# Editing a minibinder against a DUF1642 domain-containing protein

Target, a DUF1642 domain-containing protein from *Streptococcus uberis*: MIKLTREQDEVVGSFNKFNSITAKSFMIELLFKANGMLAETFKTDEEKLKAIQAILDGKWEVEEEPLYYVRNNKGVALLRKVNGEVETSLPFADFFFDDNKKDFQLTKHEVASYDPRYLEFLEEVE

Starting binder, 89 residues: MRRYRRIVERLVEETGSPEEAMEVLRERIRAVLEILFEEGGSLSEEGRAELLEEADQWDNEQLLVFAEFFPPELEEEAERRRRRRHHHH

The site was largely helical, with a hydrophobic surface that included target Met27, Leu31, Phe32, Leu49, Ile52, Ile55 and Leu56, alongside polar Asp45, Lys48, Gln53 and Asp57. The binder met it with helices 2, 3 and 4 and their connecting loops. Every structure and outcome here was computed, and none rests on a binding measurement. Edits always refer to binder residues.

## Trial 1

Glu54Arg with Val65Leu was predicted to be advantageous. In helix 3, Glu54 had only grazed the target, whereas Arg54 formed a salt bridge with target Glu46 and packed against target Leu49. Leu65, in helix 4, kept the contact with target Leu56, and binder Leu43 gained one with target Leu49. Complementing the target's negative charge plausibly helped, although neither edit was tested alone. This variant became the current lead.

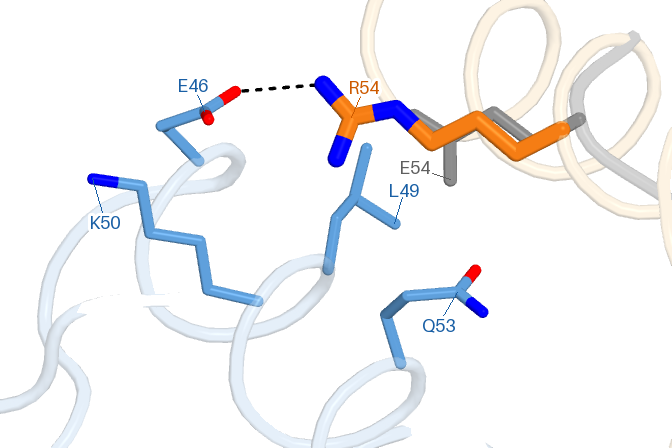
Glu54Arg near target Glu46 and Leu49, with the old side chain gray, the new one orange and target residues blue. Only one of the repeated predictions is pictured each time, with dashes for its possible hydrogen bonds; a bond that most other predictions lack is treated as absent in the text.

## Trial 2

Together, Gly41Ile, Gln62His and Phe69Trp were predicted to be tolerated, leaving the current lead in place. Ile41 added packing from the loop onto target Leu31 and Phe32. In helix 4, His62 preserved the hydrogen bond to target Asp57, and Trp69 covered the same patch as phenylalanine, including target Met27, Ile55 and Leu56. The extra bulk brought no net gain.

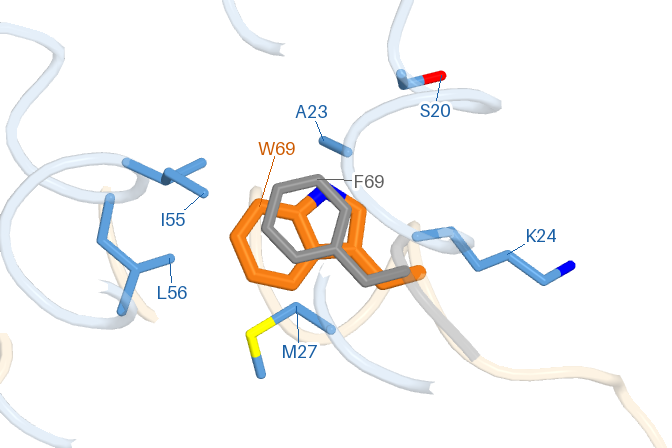
Phe69Trp beside target Ala23, Lys24, Met27, Ile55 and Leu56.

## Trial 3

The helix 2 edits Leu36Ile and Glu39Ala were predicted to be neutral and were not carried forward. Isoleucine packed against target Phe32 as leucine had, and Ala39 gave up only a marginal contact with that ring.

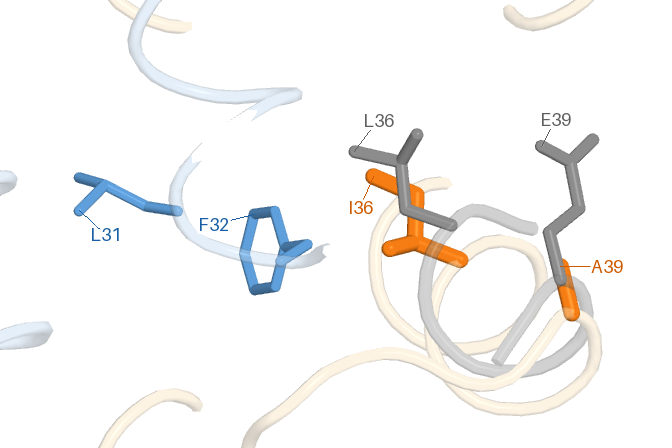
Leu36Ile and Glu39Ala near target Leu31 and Phe32.

## Trial 4

Combining Arg54Trp, Gln62Ser and Leu65Tyr was predicted to be severely damaging. Trp54 lay against target Leu49, Lys50 and Gln53 but could not replace the salt bridge to target Glu46. The short Ser62 lost the hydrogen bond to target Asp57 and scarcely reached target Leu56. Tyr65 added contact with target Ile55, but the new aromatic packing apparently did not make up for the lost polar pairings.

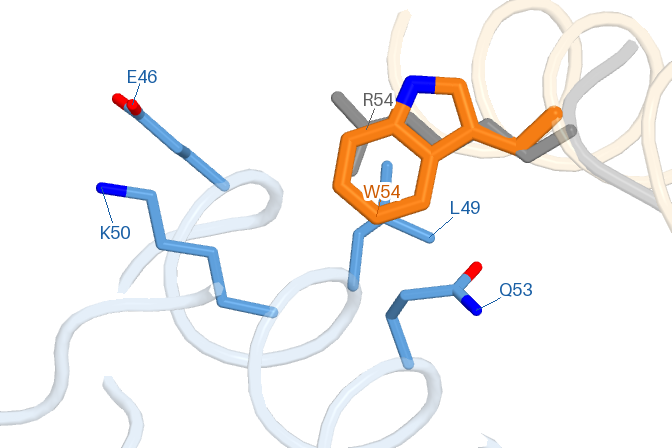
Arg54Trp among target Glu46, Leu49, Lys50 and Gln53.

## Trial 5

Arg54Glu, Ala55Ser and Leu65Val were jointly predicted to be damaging. Two of these edits restored starting residues, removing the salt bridge to target Glu46, and binder Leu43 lost contact with target Leu49. Val65 still packed against target Ile55 and Leu56, while position 55 of the binder made no lasting contact as either residue. This pointed to the loss of Arg54 as the likeliest cause.

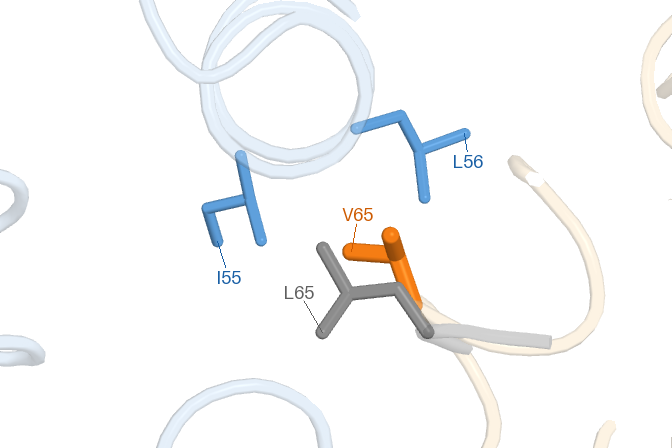
Leu65Val beside target Ile55 and Leu56.

## Trial 6

The set Glu50Met, Leu51Ser and Pro71Glu was predicted to be strongly damaging. In helix 3, Met50 retained contact with target Leu49, but Ser51 no longer reached target Ile52. Position 71, in helix 4, stayed off the interface. Placing a small polar side chain against a hydrophobic surface may have been costly, despite new hydrogen bonds from binder Ser42 to target Lys48.

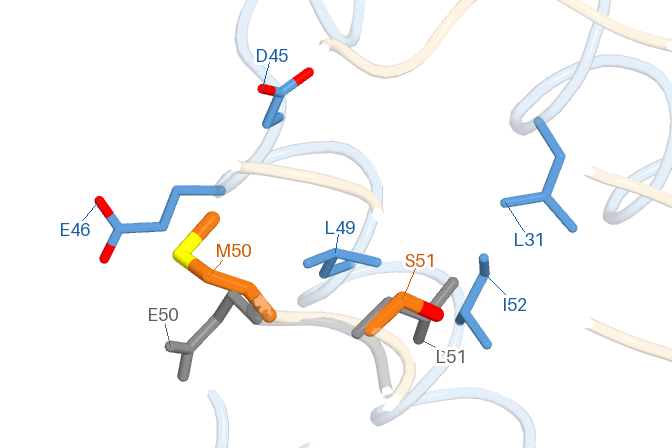
Leu51Ser and Glu50Met near target Leu31, Leu49 and Ile52.

## Trial 7

Glu39Pro with Ser44Glu was predicted to be severely damaging. No reliable binding arrangement emerged, so the new contacts were unknown. Ser44 had hydrogen-bonded to target Asp45 through both its backbone and its side chain, and glutamate would bring a like charge to that spot. Proline, which lacks a backbone amide hydrogen, could also have disturbed helix 2.

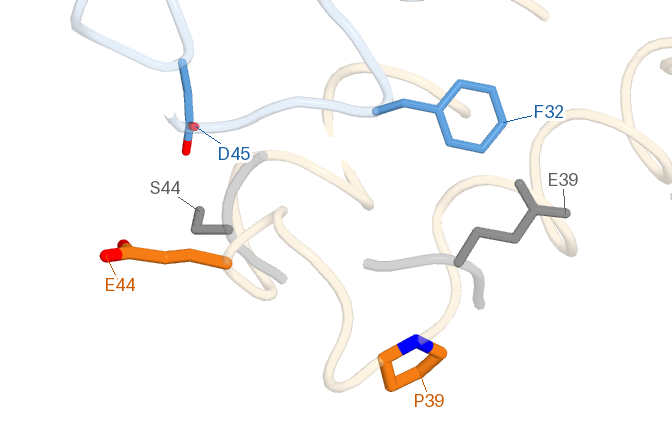
Ser44Glu and Glu39Pro near target Phe32 and Asp45, with the variant laid onto the earlier design's pose.

## Trial 8

Glu39Asp and Gly47Thr were predicted to be highly damaging as a pair. Asp39 gained a salt bridge to target Lys33, and Thr47, in helix 3, hydrogen-bonded to target Asp45 and packed against target Leu49, which glycine had only brushed. However, binder Leu43 and Glu50 both lost their packing on target Leu49. The branched threonine may have crowded a close approach, though the contacts did not readily explain so large an effect.

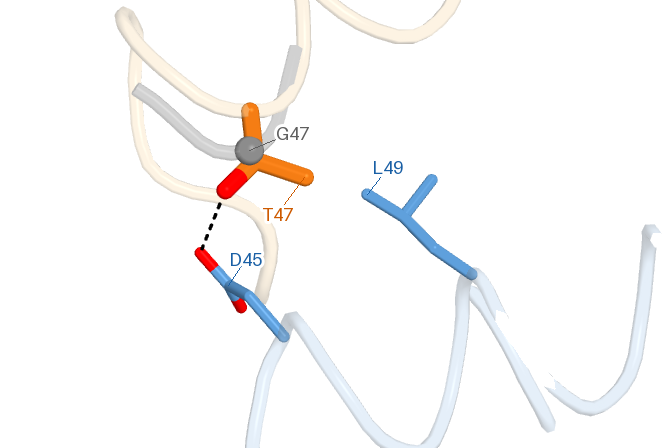
Gly47Thr beside target Asp45 and Leu49.

## Trial 9

The pairing of Leu36Phe with Gln62Glu was predicted to be damaging. Phe36 maintained the contact with target Phe32. Glu62 hydrogen-bonded to target Gln53 but no longer packed against target Leu56, and it set a negative charge close to target Asp57, glutamine's former hydrogen-bond partner. Repulsion was a reasonable explanation, consistent with the earlier tolerance of histidine there.

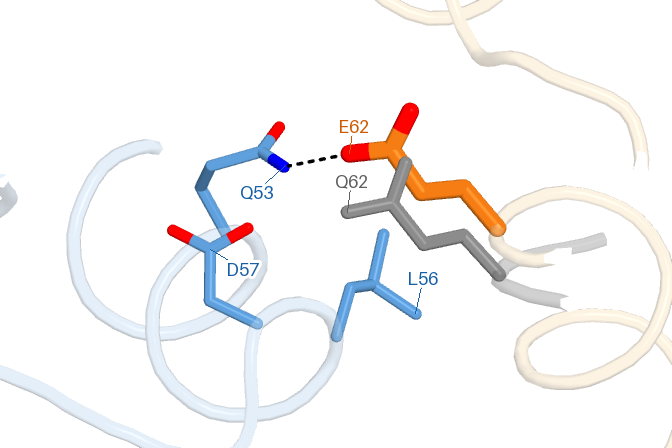
Gln62Glu near target Gln53, Leu56 and Asp57.

## Trial 10

Leu36Met, Ser42Tyr and Glu50Gly were predicted to be damaging in combination. Met36 reached target Leu31 as well as Phe32. In the loop, Tyr42 kept the backbone hydrogen bond to target Leu31 and lay along target Phe32, Lys33 and Ala34, but lost serine's contacts with target Leu30 and Lys48. Gly50 gave up most of the packing on target Leu49 and, being flexible, may have weakened helix 3.

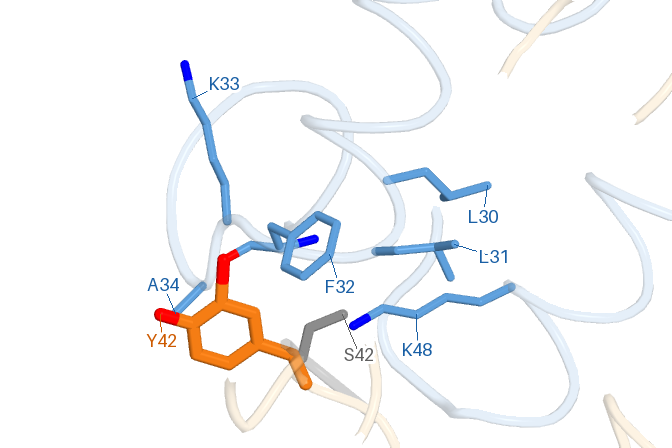
Ser42Tyr beside target Leu30 to Ala34 and Lys48.

## Trial 11

For Leu51Ala, Phe66Tyr and Phe69Ile, the predicted effect was severely damaging. The complex could not be modelled with confidence. Ala51 shortened a side chain that had touched target Leu49 and Ile52, Tyr66 added a hydroxyl near target Leu56, and Ile69 removed a ring spanning a broad patch around target Met27. Poorer hydrophobic packing was a plausible cause, but the edits could not be separated.

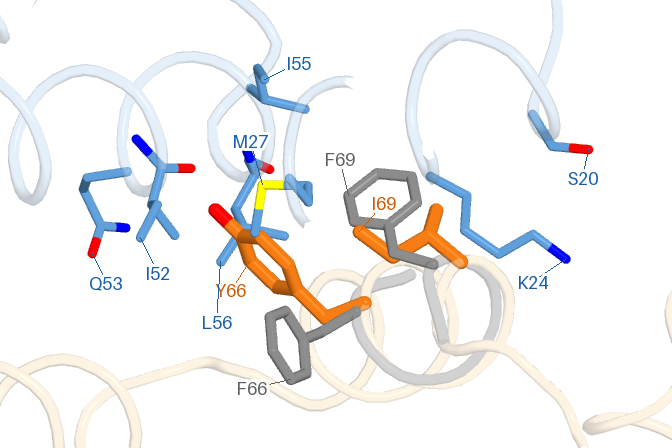
Phe69Ile and Phe66Tyr near target Met27, Ile52, Ile55 and Leu56, with the variant laid onto the earlier design's pose.

## Trial 12

Leu43Arg with Phe70Gln was predicted to be strongly damaging. The binder shifted on the target. Leu43 had nestled against target Asp45, Lys48 and Leu49, whereas Arg43 made no persistent contact, and binder Ser44 lost both hydrogen bonds to target Asp45. Position 70, in helix 4, touched the target only lightly before and after, suggesting that the leucine had helped seat the loop.

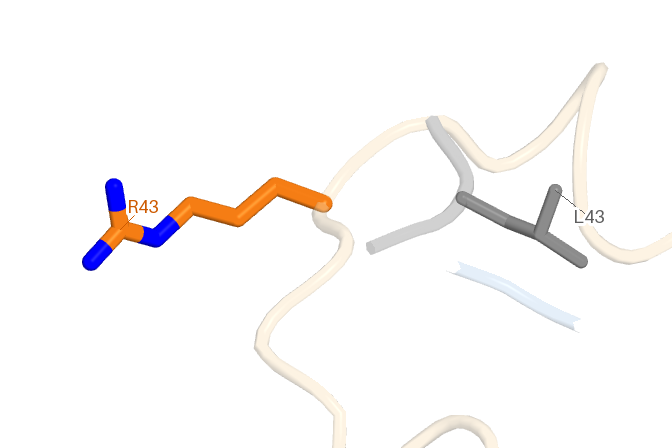
Leu43Arg, with the old binder laid onto the new pose and no target residue close enough to be drawn.

## Trial 13

Taken together, Leu36Phe, Glu39Arg and Arg54Tyr were predicted to be highly damaging. Phe36 still met target Phe32, and Arg39 found no stable partner. Tyr54 packed against target Leu49 and Gln53 but forfeited the salt bridge to target Glu46. As with tryptophan, an aromatic ring seemed a poor substitute for the positive charge.

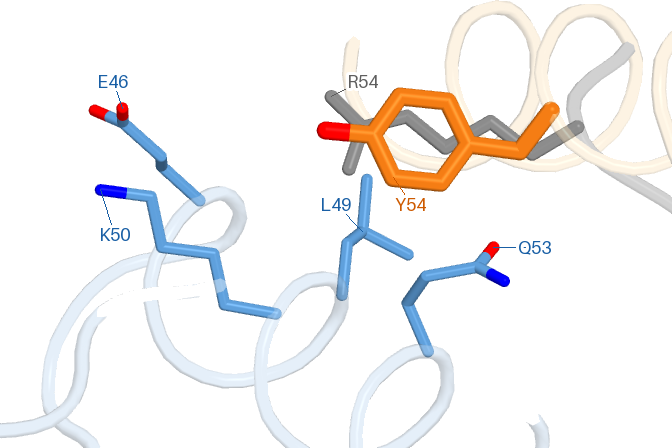
Arg54Tyr among target Glu46, Leu49, Lys50 and Gln53.

## Trial 14

Ser42Gln and Phe70Tyr were predicted to be tolerated, and the current lead was retained. Gln42 kept the backbone hydrogen bond to target Leu31 and traded contacts with target Leu30 and Lys48 for broader packing along target Leu31 to Ala34. Tyr70, like phenylalanine, only skimmed target Lys24.

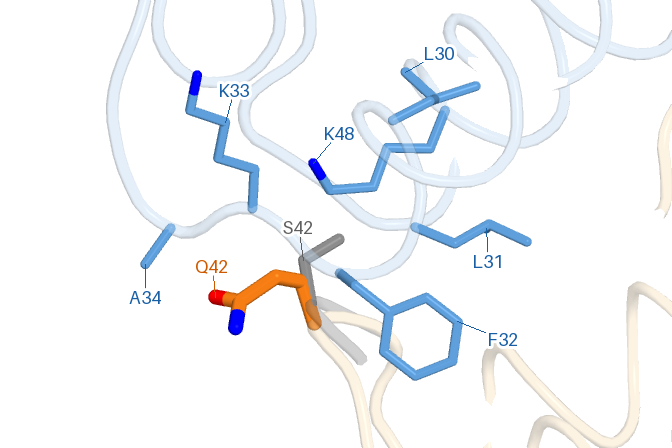
Ser42Gln beside target Leu30 to Ala34 and Lys48.

## Trial 15

Leu36Ile, Glu39Ala and Gly40Arg were predicted to be neutral overall and were not kept. All three positions had been at least lightly in touch with target Phe32, and none of the replacements held a contact. The end of helix 2 and the adjoining loop position therefore appeared to contribute little.

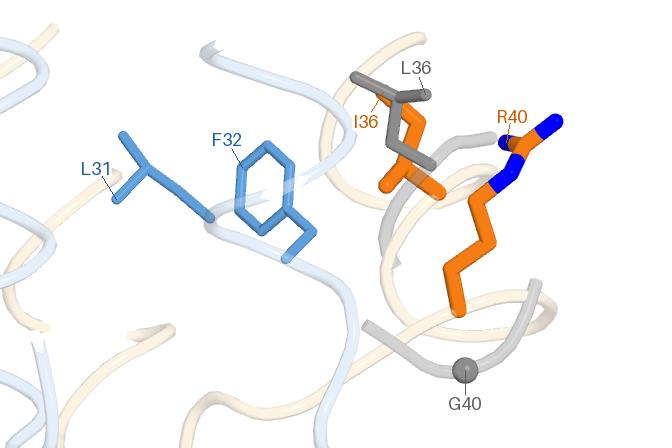
Gly40Arg and Leu36Ile near target Leu31 and Phe32.

## Trial 16

The combination of Glu39Gln, Ser42Leu and Pro71Ala was predicted to be advantageous. Leu42 lost serine's hydrogen bond to target Leu30 but kept the backbone bond to target Leu31. It packed along target Leu31 to Ala34 and, unlike tyrosine or glutamine, also against target Lys48. The uncharged Gln39 settled against target Phe32, while binder Leu36 lost its packing there. Ala71 made no lasting contact, but binder Phe69 gained target Ser20, and binder Phe70 gained target Lys24 and Met27. Broader packing in both regions probably helped, although no edit was isolated. This variant became the current lead.

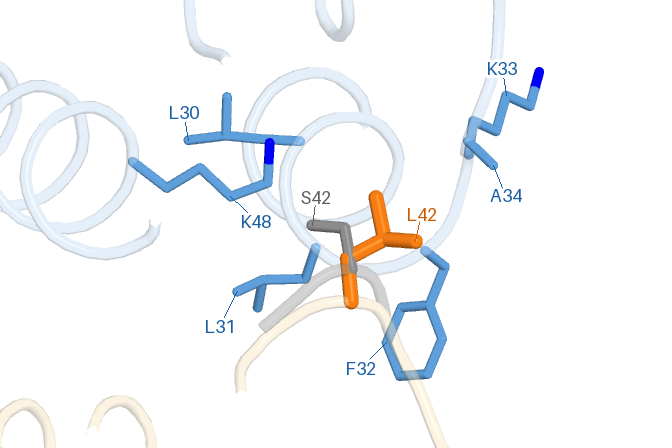
Ser42Leu beside target Leu30 to Ala34 and Lys48.

## Trial 17

Leu36Asp, Gly47Leu and Leu51Lys were predicted to be severely damaging. No dependable docked structure was obtained. Asp36 and Lys51 would bring charges toward hydrophobic target Phe32 and Leu49, respectively, and Leu47 would add bulk where glycine had lain near target Asp45 and Leu49. Any of these could have disrupted the fit.

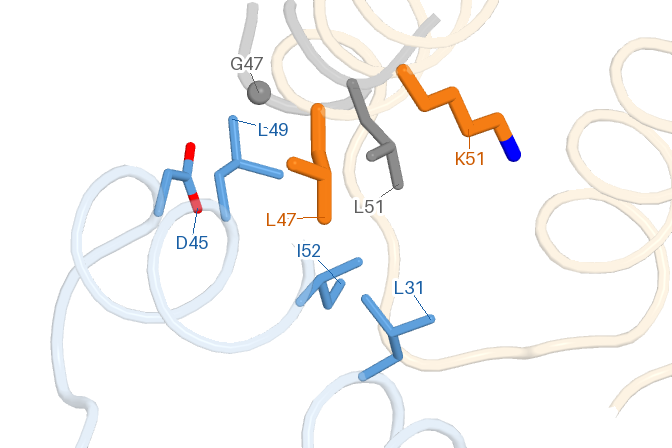
Gly47Leu and Leu51Lys near target Leu31, Asp45, Leu49 and Ile52, with the variant laid onto the earlier design's pose.

## The final design and what the target favors

The best design came from trial 16 and carried Glu39Gln, Ser42Leu, Glu54Arg, Val65Leu and Pro71Ala. It was predicted to be far better than the starting binder, with a confidently modelled interface.

Final binder: MRRYRRIVERLVEETGSPEEAMEVLRERIRAVLEILFEQGGLLSEEGRAELLERADQWDNEQLLLFAEFFAPELEEEAERRRRRRHHHH

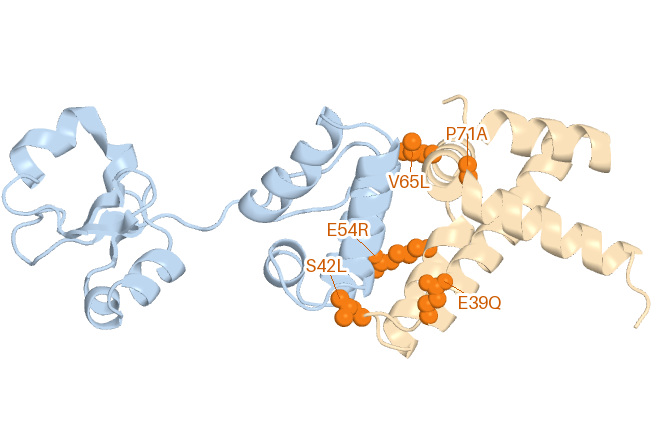
The final complex, with the target pale blue, the binder pale orange and side chains that differ from the start as orange spheres.

The predictions favored a hydrophobic interface bordered by matched polar groups, although this was inferred from edits made in combination. In the binder's loop, they favored Leu42 along target Leu31 to Ala34, Leu43 against target Lys48 and Leu49, and Ser44 hydrogen-bonded to target Asp45. Helix 3 did best with glycine at 47, leucine at 51 against target Leu49, and arginine at 54 paired with target Glu46.

Around target Leu56, the favored binder residues were Trp58, which also hydrogen-bonded to target Gln53, Leu65, Phe69, and a glutamine or histidine at 62 able to bond to target Asp57. A large aromatic at 69 suited the patch around target Met27. In the final model, binder Phe70 and a salt bridge from binder Glu73 to target Lys24 extended that edge.

The predictions argued against acidic residues facing target Asp45, Glu46 or Asp57, small or charged replacements for binder Leu43 and Leu51, added bulk at binder position 47, and proline or glycine introduced into the contacting helices. New contacts alone did not ensure a better predicted outcome, especially when established packing or polar pairings were lost.